# A nanobody against the strands and loops of P30636

Our target was the protein with UniProt accession P30636, and the site was a stretch of strands and connecting loops toward its C-terminal end. The binder was a nanobody. Every structure here, and every verdict on whether binding rose, fell or held, was computed rather than measured.

The target sequence: MSKKLKPFEILEDSCASVCIWLNGEPTAISNRAENLWNKAKYRVATDGAVNEILKRKSFVEWPHIICGDFDSINKQIDTKNAKVVHLPDQDYTDLSKSVQWCLEQKTLTSWEFENIVVLGGLNGRFDHTMSTLSSLIRFVDSQTPVIVLDSRNLVLAVPTGDSNLDVNLEMTTKMCGIIPIVQKETIVSSIGLKYEMENLALEFGKLISTSNEVTTSQVFLKSSSSLIFSIELENWVYKLDSL

The starting nanobody: EVQLVESGGGLVQPGRSLTLSCAASGFTFSDYYYGWYRQAPGKQRELVAAIFERGMMGEDSVRGRFTISRDNAKNSIYLQMNSLRPEDTALYYCARYTSGLSVSSGFDYWGQGTQVTVSS

Numbering runs sequentially along each chain, not by an antibody scheme. At the start, the binder's CDR2 and nearby framework lay along target residues Lys194 to Ala201, also reaching Glu185, Ile187 and Leu207. CDR3 met target Tyr195 and the stretch from Leu207 to Thr210. Each candidate was compared with its parent, the best design up to that point.

## Around target Glu185 and Ala201

The first candidate introduced Arg54Met and Met56Arg, and what we got was a decline in predicted binding. Binder position 54 kept its packing and its backbone hydrogen bond to target Ala201, but neutral methionine lost the salt bridge to Glu185. The new Arg56 bridged to target Glu198 instead. The two bridges may not have been equivalent, though neither substitution was tested alone.

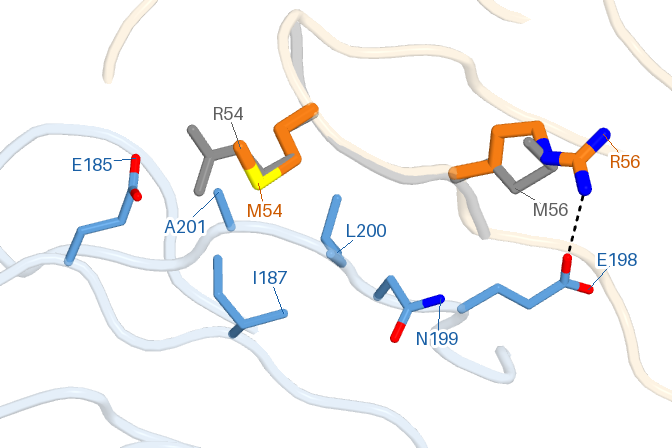
Arg54Met and Met56Arg near target Glu185, Glu198 and Ala201, with old side chains gray, new ones orange and target residues blue. These views use one predicted model apiece and draw its polar contacts as dashes; the text goes by what most predictions agree on, which may be fewer bonds.

Introducing Arg54Lys and Ser104Ala raised predicted binding. Lysine preserved the bridge to target Glu185 and packed against that residue instead of Ile187. In CDR3, Ala104 gave up serine's contacts with target Tyr195 and Thr210, and its neighbors lost hydrogen bonds too. Those losses hardly explained a gain, but this candidate became the parent.

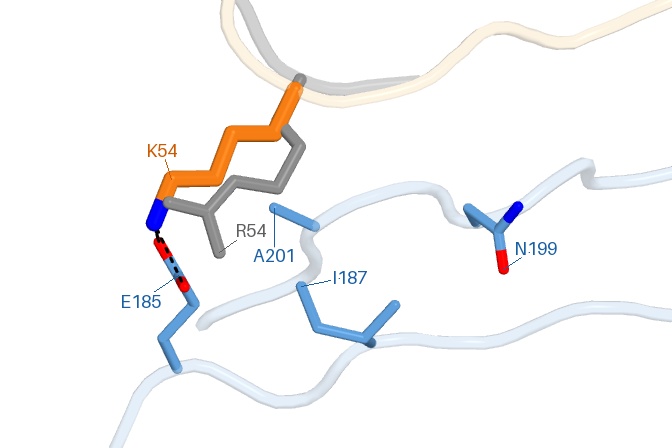
Arg54Lys beside target Glu185, Ile187, Asn199 and Ala201.

## CDR2 along target Tyr195, Leu200 and their neighbors

Incorporating Met57Phe reduced predicted affinity sharply. The binder's methionine had rested against target Tyr195 and Leu200; with phenylalanine, the nanobody could not be placed reliably. Both residues are hydrophobic, so a flexible chain may have fitted where a rigid ring could not.

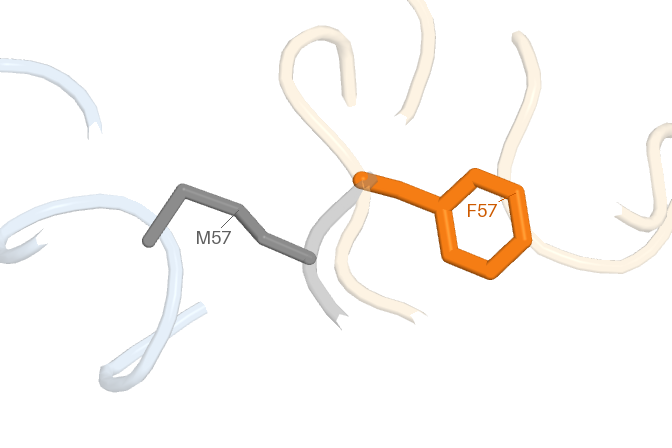
Met57Phe, with the parent laid onto the new pose and no target residue near enough to draw.

It seemed that Phe52Ile with Gly55Val left modelled affinity far lower. Binder Phe52 had leaned on target Leu200 and Leu207, while Gly55 had just grazed Glu198 through Leu200. The candidate had no trustworthy pose. Losing the ring, or crowding the backbone at the glycine, could each have been responsible.

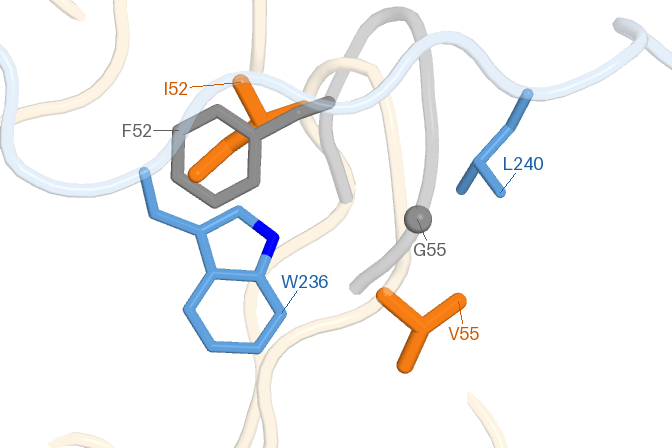
Phe52Ile and Gly55Val, with the parent overlaid on the new pose near target Trp236 and Leu240.

With Lys54Arg and Met57Gln, what we got was a steep decline in predicted binding. The parent's contacts with target Glu185, Tyr195 and Leu200 gave way to an uncertain placement. Arginine had already bridged to Glu185 in the starting design, so suspicion fell on polar glutamine replacing methionine at a hydrophobic contact.

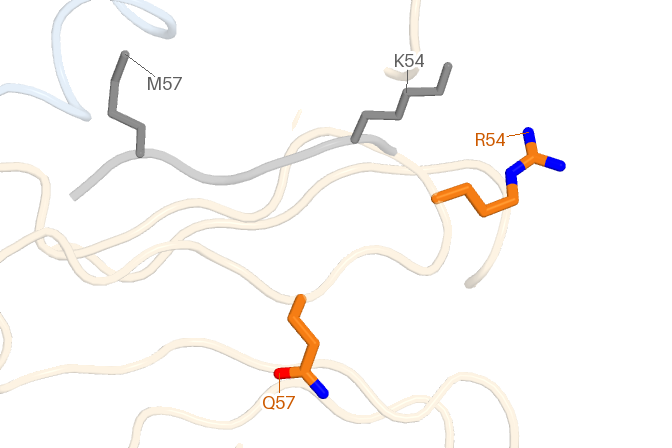
Lys54Arg and Met57Gln, with the parent overlaid on the new pose and no target residue within drawing range.

Introducing Lys54Leu and Leu101Asp lowered computed binding greatly. Leu54 touched target Ile187 and Ala201 but had no charge to offer Glu185. In CDR3, Asp101 made a backbone hydrogen bond to target Ile208, which leucine had only brushed. Other contacts appeared as well, so the lost bridge, the added negative charge, or both presumably outweighed them.

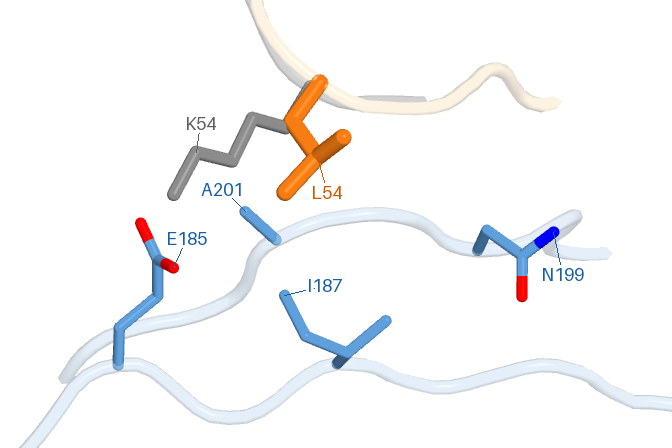
Lys54Leu among target Glu185, Ile187, Asn199 and Ala201.

## The span from target Lys194 to Leu207

Incorporating Phe52Tyr and Glu59Leu boosted predicted affinity. Tyr52 kept an aromatic ring against target Leu200 and Leu207. Leu59 lay against both Lys194 and Tyr195 of the target, where glutamate had met only Tyr195, and binder Ser102 regained its hydrogen bonds to Thr210. Leucine plausibly suited the tyrosine ring and the lysine's hydrocarbon stem, although the credit belonged to the pair. Both substitutions were carried forward.

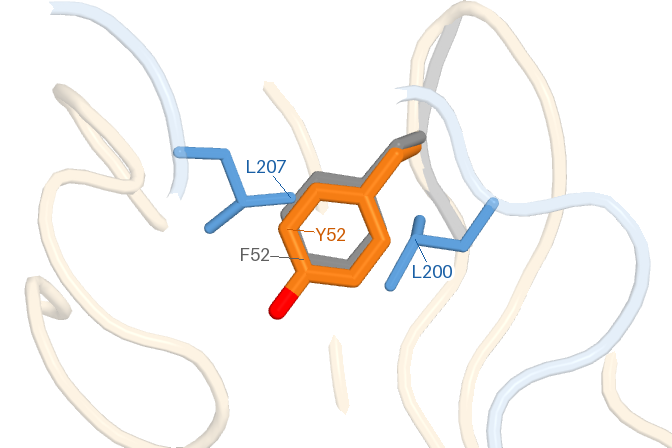
Phe52Tyr against target Leu200 and Leu207.

Lys54Tyr with Leu59Glu appeared to leave computed affinity much lower. Together they removed the charge facing target Glu185 and the leucine lying on Lys194 and Tyr195. No dependable pose emerged, so there were no new contacts to interpret.

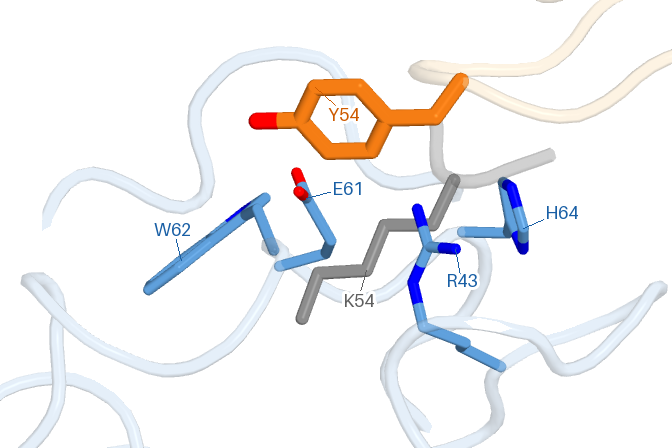
Lys54Tyr, with the parent superimposed on the new pose near target Arg43, Glu61, Trp62 and His64.

With Lys54Tyr alone, the result was a decline in predicted binding. Tyrosine held the backbone bond to target Ala201 but lost lysine's packing and its salt bridge to Glu185, which again argued for a positive side chain here. The drop was milder than with Leu59Glu added, suggesting that Leu59 mattered in its own right.

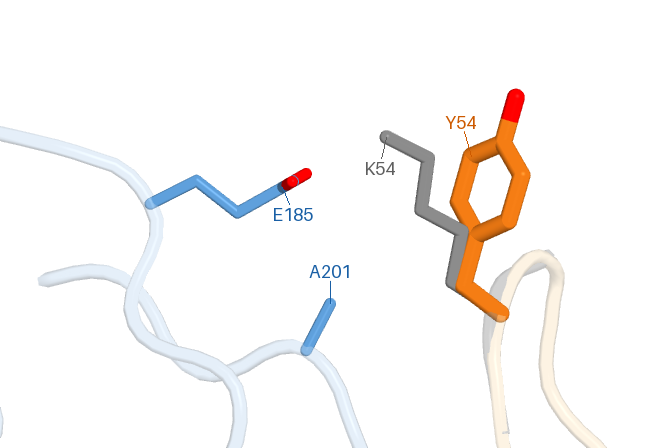
Lys54Tyr beside target Glu185 and Ala201.

Introducing Met56Phe and Leu59Glu lowered modelled binding severely. Binder Met56 had lain against target Glu198 and bonded to its backbone, and Leu59 had covered Lys194 and Tyr195. Afterward, the nanobody's position was uncertain. Losing Leu59 was again a plausible cause, so the phenylalanine could not be judged separately.

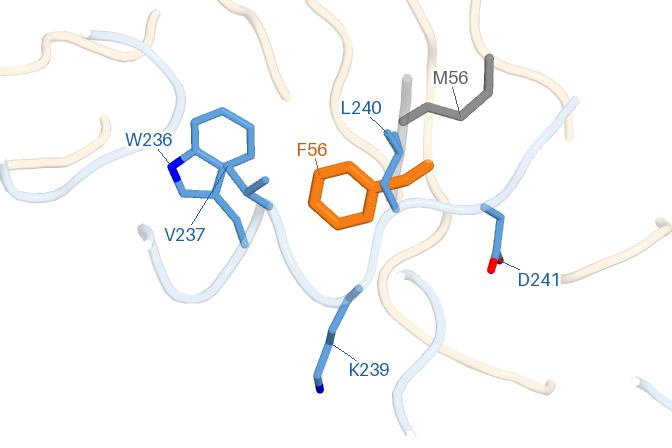
Met56Phe, with the parent superimposed on the new pose near target Trp236, Val237, Lys239, Leu240 and Asp241.

Incorporating Gly58Tyr boosted expected affinity, and this candidate became the parent. Position 58 made the same backbone hydrogen bond to target Glu196 as before. Nearby, binder Arg63 gained packing against Glu196, while Asp60 lost its hydrogen bond to target Thr215. The ring itself showed no steady contact; perhaps a residue less flexible than glycine helped hold the backbone against the target strand.

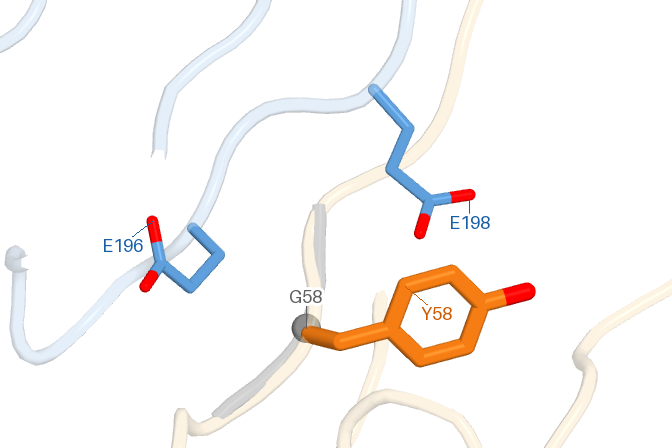
Gly58Tyr next to target Glu196 and Glu198.

## CDR3 along target Lys206 to Thr210

It seemed that Leu101Glu left predicted affinity about where it was. Glutamate lost leucine's packing against target Lys206 but retained the backbone bond to Ile208, and binder Asp60 and Val103 picked up contacts. Either those compensated or the lost packing contributed little. The parent kept its leucine.

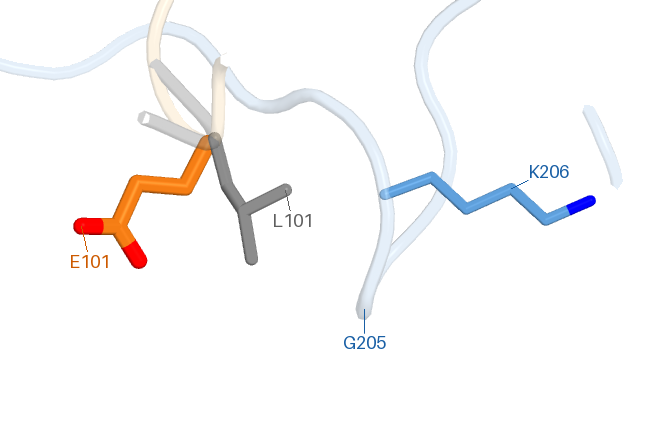
Leu101Glu near target Gly205 and Lys206.

With Ser102Gln, we got no real shift in computed binding. Serine had hydrogen-bonded to both the backbone and side chain of target Thr210. Glutamine kept the side-chain bond and traded the other for packing, apparently an even exchange between polar residues. The parent was unchanged.

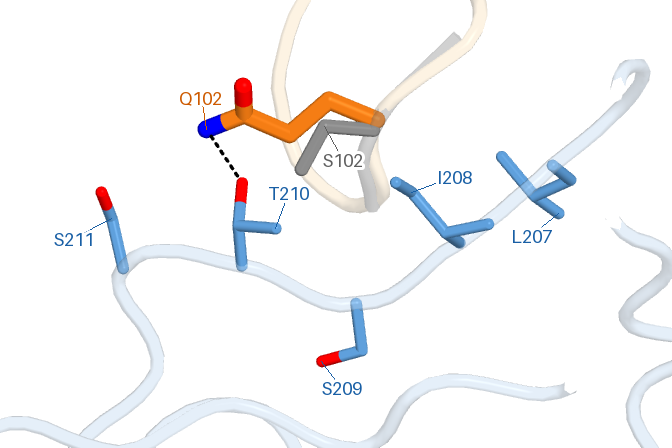
Ser102Gln along target Leu207 through Ser211.

## The strand at target Tyr195 and Glu196

Introducing Tyr58Val and Leu59Trp lowered predicted binding slightly. Valine maintained the backbone bond to target Glu196, but tryptophan touched only Lys194, losing Tyr195. Binder Glu46 and Arg63 gained salt bridges to target Lys194 and Glu198, respectively, while Leu101 lost its contacts. The bulkier ring may have fitted less well, though the two substitutions could not be separated.

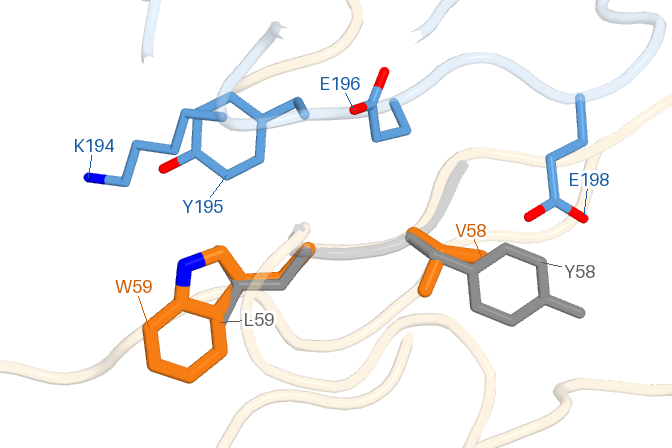
Tyr58Val and Leu59Trp beside target Lys194, Tyr195, Glu196 and Glu198.

## The whole interface

The best design overall was the Gly58Tyr candidate, which also carried Phe52Tyr, Arg54Lys, Glu59Leu and Ser104Ala. Its predicted binding was far better than the starting nanobody's, and its interface was modelled with confidence.

Its sequence: EVQLVESGGGLVQPGRSLTLSCAASGFTFSDYYYGWYRQAPGKQRELVAAIYEKGMMYLDSVRGRFTISRDNAKNSIYLQMNSLRPEDTALYYCARYTSGLSVASGFDYWGQGTQVTVSS

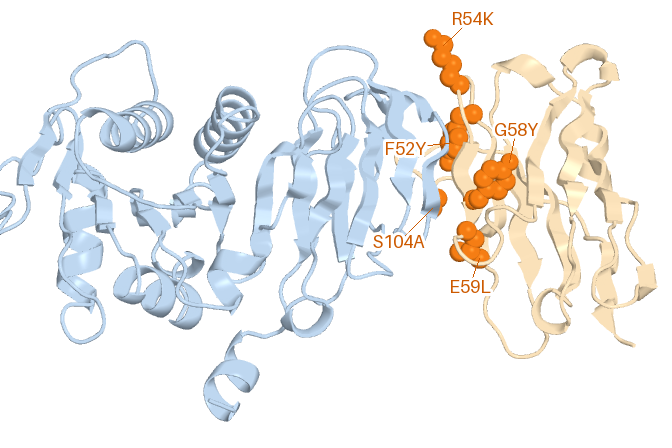
The final complex, with the target pale blue, the binder pale orange and side chains that differ from the start as orange spheres.

So what did this target want? The predictions favored a binder that paired backbone with backbone: positions 54, 56, 58 and 60 with target Ala201, Glu198, Glu196 and Lys194, and positions 101 and 103 with Ile208.

On that frame, they favored a positive side chain at 54 facing target Glu185, an aromatic ring at 52 over Leu200 and Leu207, methionine at 57 against Tyr195, tyrosine over glycine at 58, and leucine at 59 across Lys194 and Tyr195. CDR3 looked more tolerant, accepting glutamate at 101 and glutamine at 102.

They disfavored an uncharged residue at 54 and phenylalanine at 57. On the less direct evidence of paired substitutions, they also argued against glutamine at 57, glutamate at 59, and isoleucine at 52 combined with valine at 55.